# A nanobody against an actinomycete Nudix hydrolase domain

## The starting design

The target was a Nudix hydrolase domain-containing protein from Actinomycetes, possibly a single domain of it, and the binder was a nanobody.

Target sequence: MLVVHPVYKDEWDVPGGIVEAGESPVSALLRELQEELGIAPPVGQLACVDWVPPAPPWDAGLMFVFNAGVLTDSQIAALRLQPEELDEYVFAPPADLDKLLPPGLARRMTAAILAADAGQTAYLEDGLIRLLP

Starting nanobody: QVQLVETGGGLVQPGGSLRLSCTASGFTFSLNAMTWYRQAPGKQRELVAVIGALKGRTNYTDSVRGRFTISRDNTKNMVYLQMNSLKPEDTAVYYCNVMSSDSWGQGTQVTVSS

Structure prediction before any mutation:
């Protein structure tokens, strides 16, 4: 699991960003991966959608998590982190995500990995699987 | 083929210090984050510390924060763990690894007892 460290906060994060006007979630992901990491991996299955509660200054939102596959060693060597936004990267095993990421994000990414491995898409609220009748 | 060799373990009294070393080969060391894990008897292996490849940013599990310091030397392909203020609960076999690897060394035993 690729984990990144933003220069502007202490917490670790995952690659991605906000969908801009006129973008689809897939287009936003591809743009952000190019801007932040200098890569253009194929975007695969939607692994989860997570409703994220408001956390000022941010409103509540929907987080779309896509499977981007496994990076090769040459793709990893080609990573070009945008230095004004990111200062570090780590490939973390799923078992370590709760030690590296904030709790809600760790729950989301763990659920996304499990859903992707099962060939499914999970619906989450605050990183917790929401079973719907 | 990833190979990892841990050294520097031993028996130490509570409040003591040890410095663990790890020699790594079989991968591009300078491009990969390095980790220390530990495994106490009857428990699962747990993450202790991480050091990044790009700027050497570190992260620690809460139980060791402020007491342990991870460092690396890219010219020697080595990673270190300085362990200060050791407690009996730090007793474990310590392993280094490169993140995402399934290969493990033999580890080095750390025993903290009075």
């Amino acid at each position: 699991m690729l984990v990144v460290h933003p220069v502007y906060k202490d917490e670790w994060d995952v690659p991605g960003g906000i969908v801009e006007a006129g973008e689809s979630p897939v287009s936003a992901l591809l743009r952000e991966l190019q801007e932040e990491l200098g890569i253009a991996p194929p975007v695969g299955q939607l692994a989860c959608v997570d409703w994220v509660p408001p956390a000022p200054p941010w409103d509540a939102g929907l987080m779309f998590v896509f499977n981007a596959g496994v990076l090769t060693d040459s793709q990893i060597a080609a990573l070009r982190l945008q230095p004004e936004e990111l200062d570090e990267y780590v490939f973390a095993p799923p078992a370590d995500l709760d030690k590296l990421l904030p709790p809600g994000l760790a729950r989301r990414m763990t659920a996304a990995i499990l859903a992707a491995d099962a060939g499914q898409t999970a619906y989450l609220e605050d990183g917790l699987i929401r079973l719907l009748p | 083929q990833v190979q990892l060799v841990e050294t520097g373990g031993g028996l130490v009294q509570p409040g003591g210090s040890l410095r663990l070393s790890c020699t790594a080969s079989g991968f591009t060391f300078s491009l990969n984050a390095m980790t220390w894990y530990r495994q106490a008897p009857g428990k699962q292996r747990e993450l202790v510390a991480v050091i990044g490849a790009l700027k050497g940013r570190t992260n620690y599990t809460d139980s060791v924060r402020g007491r342990f310091t991870i460092s690396r030397d890219n010219t020697k392909n080595m990673v270190y763990l300085q362990m200060n203020s050791l407690k009996p609960e730090d007793t474990a076999v310590y392993y280094c690894n490169v993140m995402s690897s399934d290969s493990w060394g033999q580890g080095t035993q750390v025993t903290v007892s009075s």

The nanobody sat against the target strand running from Asp87 to Ala92. In CDR2, the backbone of residues 53 to 56 hydrogen-bonded to target Glu88, while Arg57 formed a salt bridge with target Asp87 and reached His5 and Trp12. Binder Ala33, Val50 and Met99 gathered around target Val90, and framework residues Tyr37 and Leu47 met target Asp96.

All structures and outcomes here were computed, and none was confirmed by experiment. Residues are numbered sequentially along each chain, without an antibody scheme. Each mutant was made from, and compared with, the best design so far, called the template.

## CDR2 and the target strand

Changing binder glycine 56 to lysine lowered the predicted affinity. The glycine backbone had bonded to target Glu88, and the mutant had no reliable pose. A positive charge might have seemed suited to this acidic patch, and the contacts did not explain the loss.

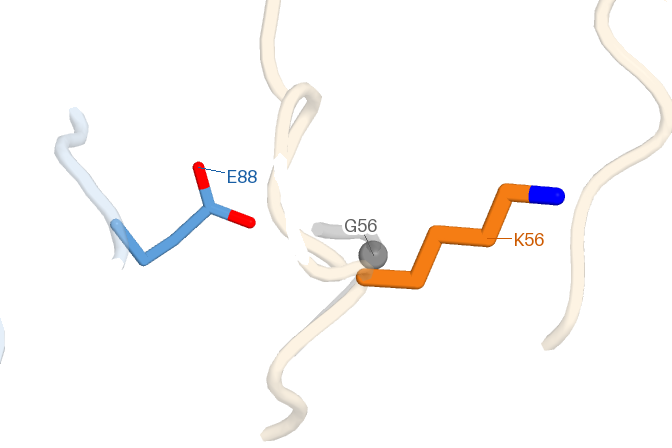
Glycine 56 to lysine beside target Glu88, with the old side chain in gray, the new in orange and the target in blue. Only one of the repeated predictions is pictured each time, with dashes for its possible hydrogen bonds; the text goes by what most predictions agree on, which may be fewer bonds.

Lysine 55 to glutamate was a likely setback. The lysine had rested against target Asp87 and bonded to Glu88 through its backbone. The mutant could not be placed with confidence, plausibly because it brought a negative charge up to two acidic residues.

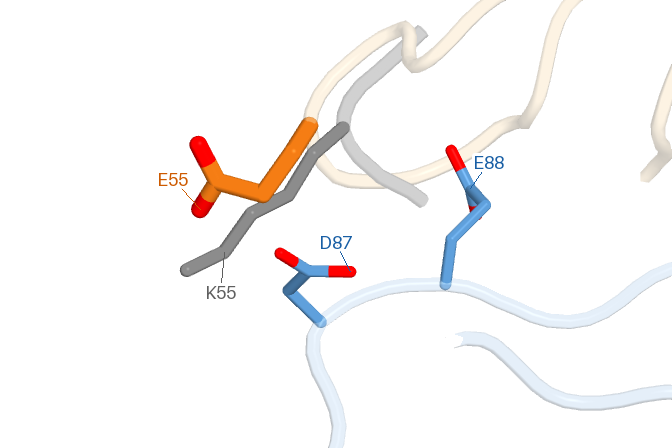
Lysine 55 to glutamate, with target Asp87 and Glu88.

Carrying glycine 52 to serine, the binder was impaired in predicted binding. The glycine had only grazed target Glu88, yet even this small addition left the pose uncertain. The loop may have needed the space or backbone freedom that glycine affords.

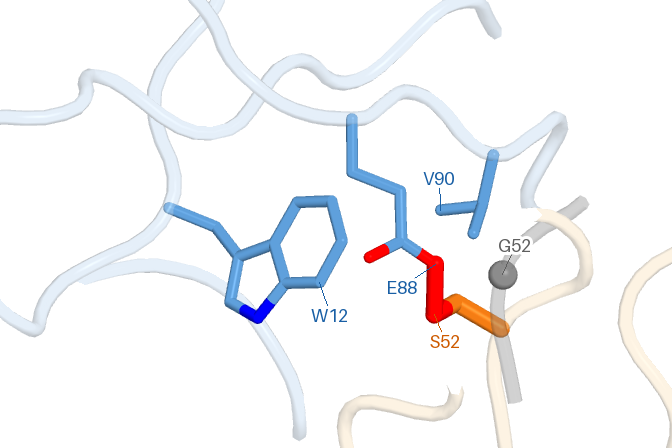
Glycine 52 to serine, with target Trp12, Glu88 and Val90.

With glycine 52 to leucine, leucine 54 to methionine, lysine 55 to arginine and asparagine 59 to aspartate, modelled binding seemed weaker than the template's. Leu54 had lain against target Leu81 and Glu88, and Asn59 had bonded to the backbone of target Lys99. No dependable pose emerged. Replacing Gly52 was a reasonable suspect, but the changes could not be separated.

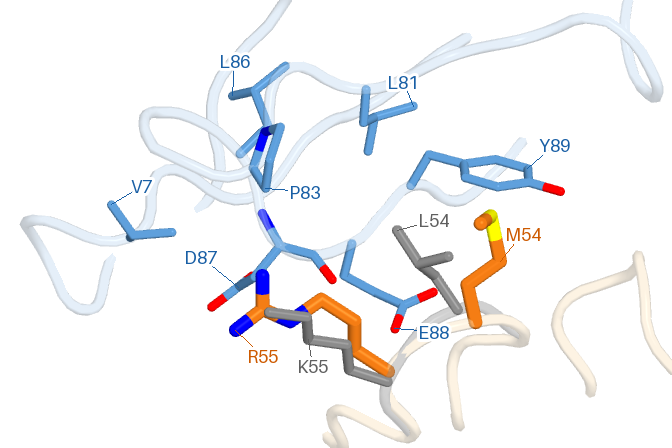
Leucine 54 to methionine and lysine 55 to arginine, laid onto the template's pose near target Leu81, Asp87 and Glu88.

In a word, the prediction for glycine 52 to tyrosine with lysine 55 to asparagine was worse. The pair put a ring where there had been no side chain and removed the positive charge beside target Asp87. Either could have accounted for the unresolved pose, and the starting design remained the template.

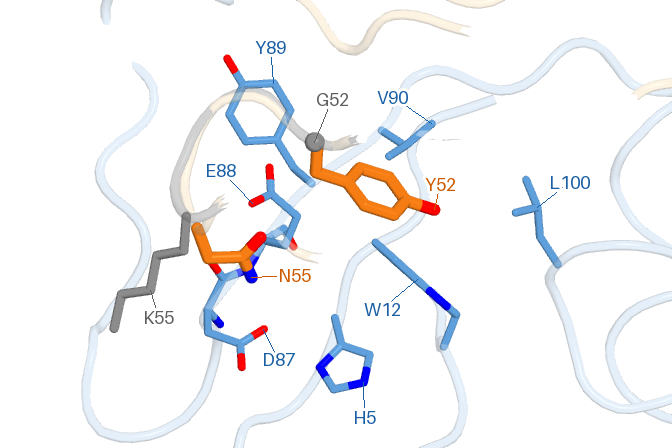
Glycine 52 to tyrosine and lysine 55 to asparagine, laid onto the template's pose near target Trp12, Asp87 and Glu88.

## The surface around target Val90 and Phe91

Changing methionine 99 to histidine in CDR3 raised the predicted affinity, and this mutant became the template. Both side chains lay against target Val90, Phe91, Ala92 and Pro93, so no new partner explained the gain. A compact ring may have suited this largely nonpolar surface better than a flexible chain.

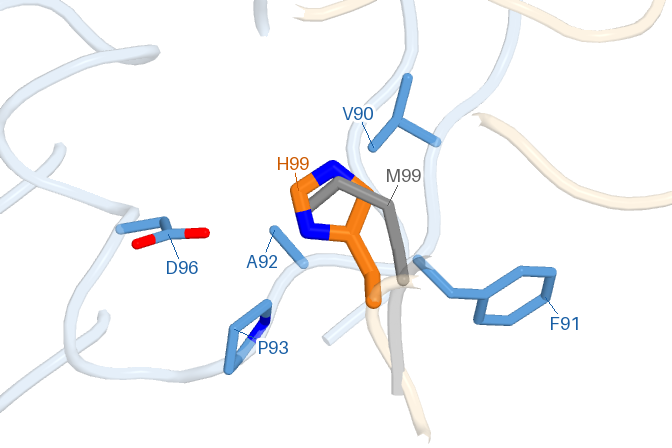
Methionine 99 to histidine, with target Val90, Phe91, Ala92 and Pro93.

Alanine 33 to proline, alanine 53 to serine, leucine 54 to isoleucine and asparagine 59 to aspartate were together a likely improvement. Pro33 extended the alanine's contact with target Val90 to Tyr89 and Phe91. Ser53 and Ile54 kept their backbone bonds to Glu88, with Ile54 still against Leu81 and Tyr89. Asp59 retained target Leu100 and added a hydrogen bond to Trp12, whose ring nitrogen is a suitable donor for a carboxylate.

The surrounding contacts also shifted. Binder Tyr37 traded its hydrogen bond to target Asp96 for contact with Pro93, the Leu47 backbone bonded to Asp96, and Thr61 reached target Lys99. Binder Leu31 left Ala77, and His99 left Val90. No single change could be credited, and all four were carried forward.

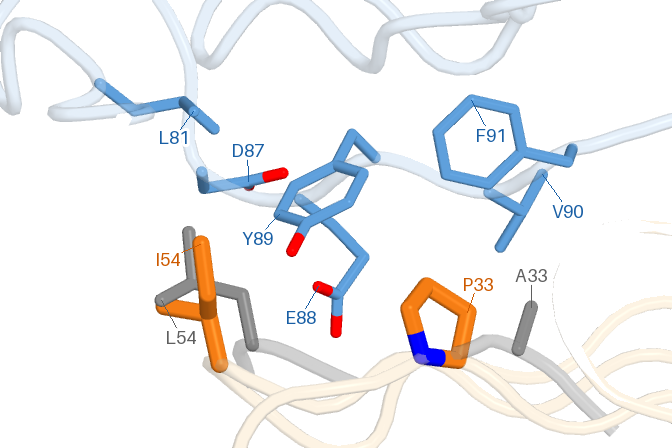
Leucine 54 to isoleucine and alanine 33 to proline, with target Leu81, Tyr89, Val90 and Phe91.

## The rim of the interface

Carrying asparagine 32 to glutamine and glycine 56 to histidine, the binder was improved in predicted binding, and both changes entered the template. Gln32 only brushed target Ile76, as the asparagine had, and His56 kept the backbone bond to Glu88. Binder His99 lost a contact with Ile76. These contacts did not account for the gain, but position 56 evidently could accept a side chain in this background, despite the earlier result with lysine.

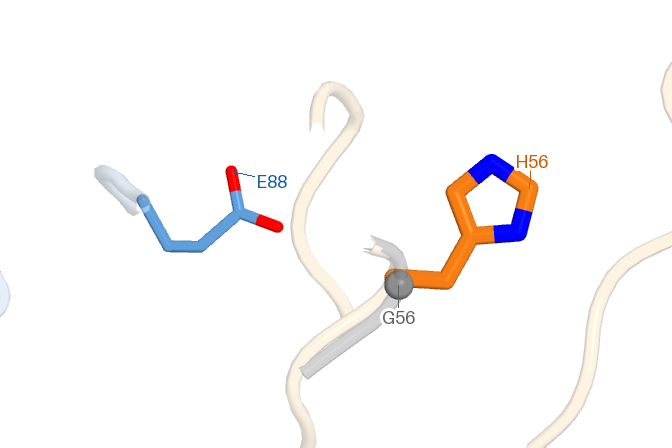
Glycine 56 to histidine, with target Glu88.

With leucine 31 to aspartate and aspartate 102 to threonine, modelled binding seemed stronger than the template's, and both were retained. Residue 31 kept its backbone bond to target Tyr89, residue 102 had no lasting target contact before or after, and His99 regained Ile76. Replacing a leucine that no longer lay against the target with a polar residue may have helped, although neither change was tested alone.

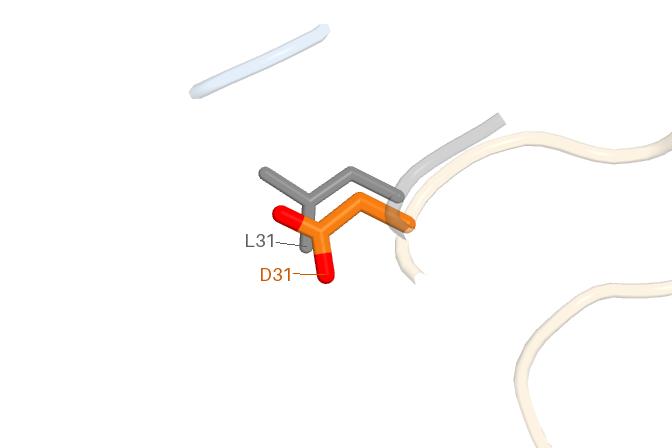
Leucine 31 to aspartate, with no target residue close enough to be drawn.

## Side chains along the target strand

The predicted verdict on lysine 55 to methionine with arginine 57 to leucine was much worse. Both positive charges beside target Asp87 were removed, and leucine could supply neither the arginine's salt bridge nor its hydrogen bond to His5. The mutant had no credible pose, consistent with this patch needing polar, basic partners.

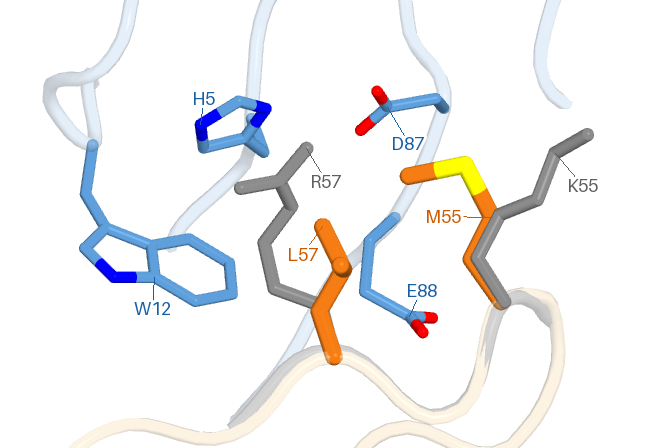
Arginine 57 to leucine and lysine 55 to methionine, laid onto the template's pose near target His5, Trp12, Asp87 and Glu88.

Changing glycine 52 to phenylalanine and serine 53 to arginine sharply lowered the predicted affinity. Gly52 had skimmed target Glu88, Tyr89 and Val90, while the Ser53 backbone bonded to Glu88. The pose became uncertain, perhaps because the added bulk held the loop off the strand.

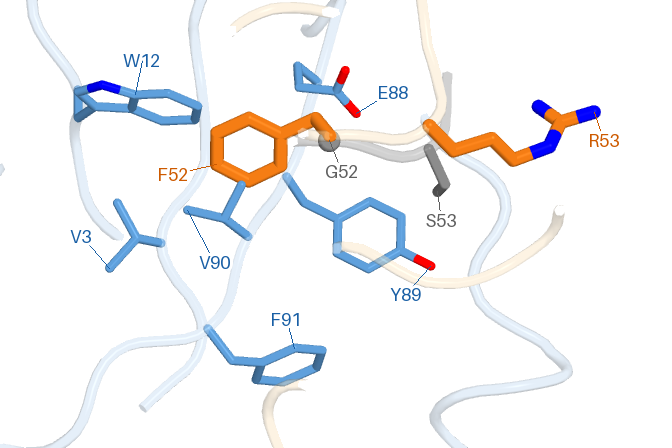
Glycine 52 to phenylalanine and serine 53 to arginine, laid onto the template's pose near target Glu88, Tyr89 and Val90.

Proline 33 to methionine was likely a major setback. The proline had fitted against target Tyr89, Val90 and Phe91, and this change alone left no trustworthy pose. Because alanine had also been accommodated, the site probably required a compact side chain.

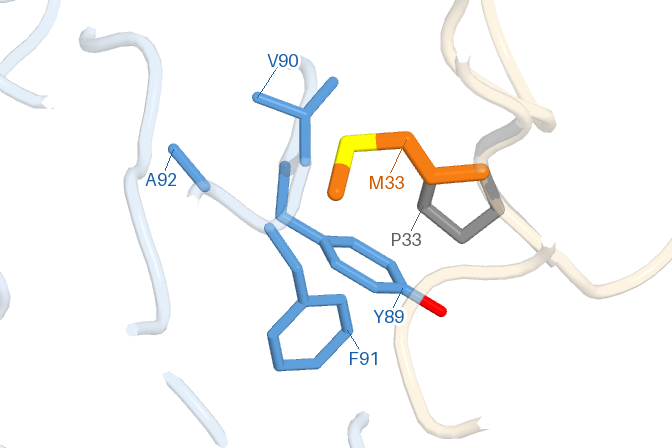
Proline 33 to methionine, laid onto the template's pose near target Tyr89, Val90 and Phe91.

## Contacts across the binding face

Carrying aspartate 59 to asparagine and histidine 99 to phenylalanine, the binder was severely impaired in predicted binding. Asn59 still touched target Trp12 and Leu100, but its hydrogen bond moved from Trp12 to the Leu100 backbone. Phe99 lay on Val90, Ala92 and Pro93 in place of the histidine's Ile76 and Phe91.

Binder Asp31 and Pro33 both lost target Tyr89. Binder Tyr37 moved from Pro93 back to Asp96, and Glu46 gained a salt bridge with target Lys99. The binder appeared to have shifted, with the new contacts failing to compensate, though which change drove this was unclear.

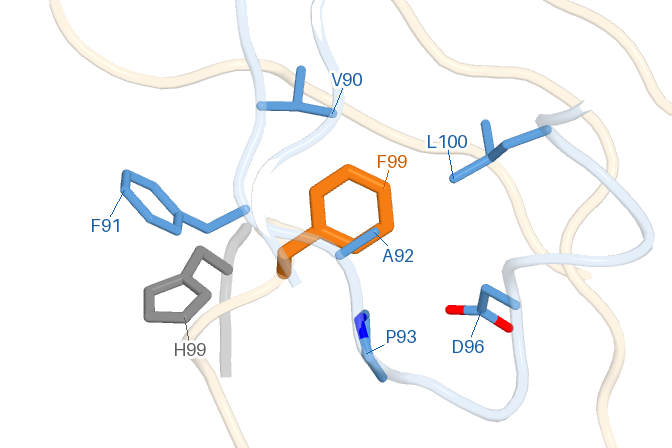
Histidine 99 to phenylalanine, with the old binder laid onto the new pose near target Val90, Phe91, Ala92 and Pro93.

With threonine 35 to serine, glycine 52 to aspartate, isoleucine 54 to valine and lysine 55 to proline, modelled binding seemed far weaker than the template's. Thr35 had only grazed target Phe91, whereas Ile54 had covered Leu81 and Tyr89. No reliable pose was found. Aspartate brought a like charge near Glu88 and proline removed a backbone hydrogen-bond donor, so several causes were plausible.

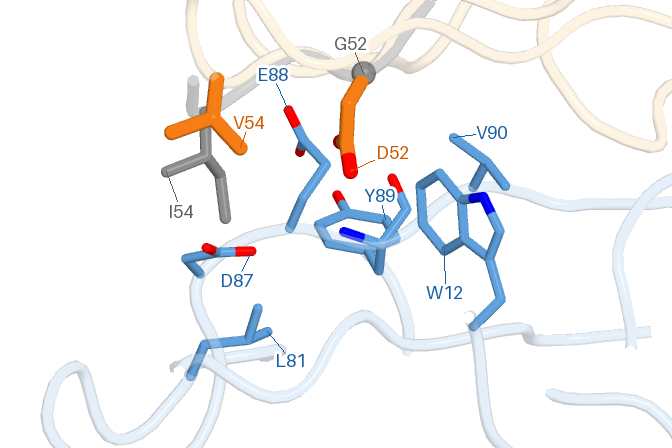
Isoleucine 54 to valine and glycine 52 to aspartate, laid onto the template's pose near target Leu81, Glu88 and Tyr89.

For proline 33 to methionine, valine 50 to isoleucine, serine 53 to asparagine and arginine 57 to leucine, the prediction was, in short, far worse. The mutant enlarged both residues lying on target Val90, gave up the Asp87 salt bridge and could not be placed confidently. Met33 had been very unfavorable alone, so little could be inferred about Ile50 or Asn53.

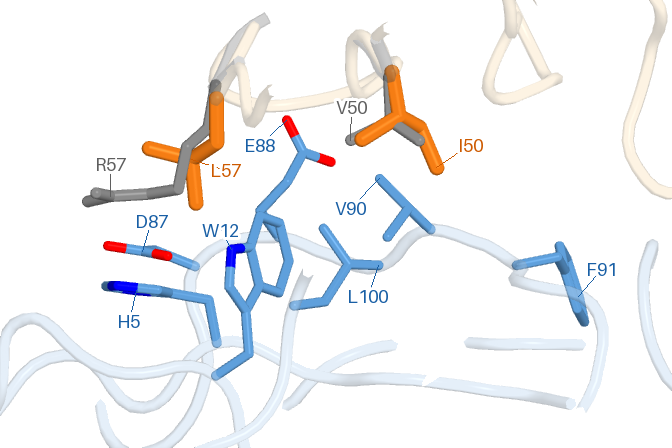
Arginine 57 to leucine and valine 50 to isoleucine, laid onto the template's pose near target His5, Asp87 and Val90.

Changing aspartate 31 to glutamate, glycine 52 to aspartate, serine 53 to glutamate and histidine 99 to lysine greatly lowered the predicted affinity. Residues 31 and 53 had made backbone bonds to target Tyr89 and Glu88, and the mutant's pose was unresolved. New acids beside Glu88 and a lysine facing nonpolar Ile76 and Phe91 were both possible liabilities.

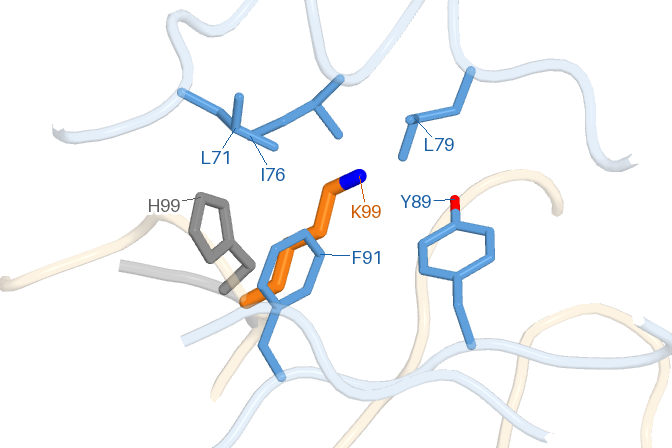
Histidine 99 to lysine, laid onto the template's pose near target Ile76, Tyr89 and Phe91.

## The resulting interface

The best design was the template completed by leucine 31 to aspartate and aspartate 102 to threonine. It also carried Gln32, Pro33, Ser53, Ile54, His56, Asp59 and His99. Its predicted binding was far better than that of the starting design, and its interface was modelled with confidence.

Best design: QVQLVETGGGLVQPGGSLRLSCTASGFTFSDQPMTWYRQAPGKQRELVAVIGSIKHRTDYTDSVRGRFTISRDNTKNMVYLQMNSLKPEDTAVYYCNVHSSTSWGQGTQVTVSS

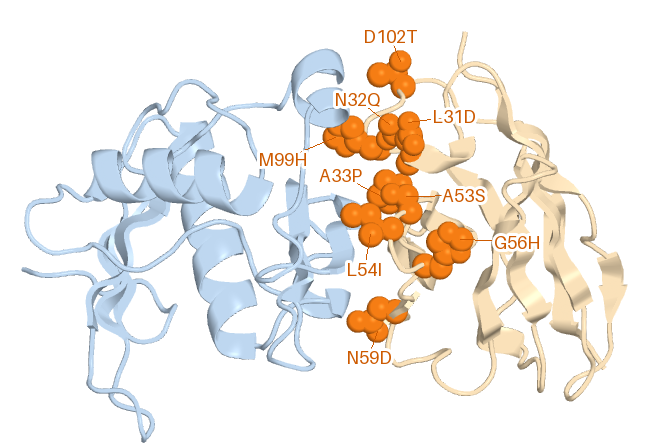
The whole complex, with the target in pale blue, the binder in pale orange and side chains that differ from the start as orange spheres.

The predictions favored a CDR2 whose backbone, from residues 53 to 57, bonded to target Glu88. Around it they favored glycine at binder position 52, an aliphatic residue at 54 against target Leu81 and Tyr89, and basic Lys55 and Arg57 beside Asp87. The nonpolar stretch of the target strand was best served by compact side chains: Pro33 and Val50 on Val90, and His99 on Phe91 and Ile76. Binder Asp59 bonded to target Trp12, while framework Tyr37, Leu47 and Thr61 covered target Pro93, Asp96 and Lys99.

The predictions disfavored every mutant that replaced Gly52, Lys55 or Arg57, as well as a long side chain at 33 and lysine at 56. The evidence was most direct for positions 33, 52, 55, 56 and 99, where single changes were tested, and the other preferences rested on contacts and combined changes.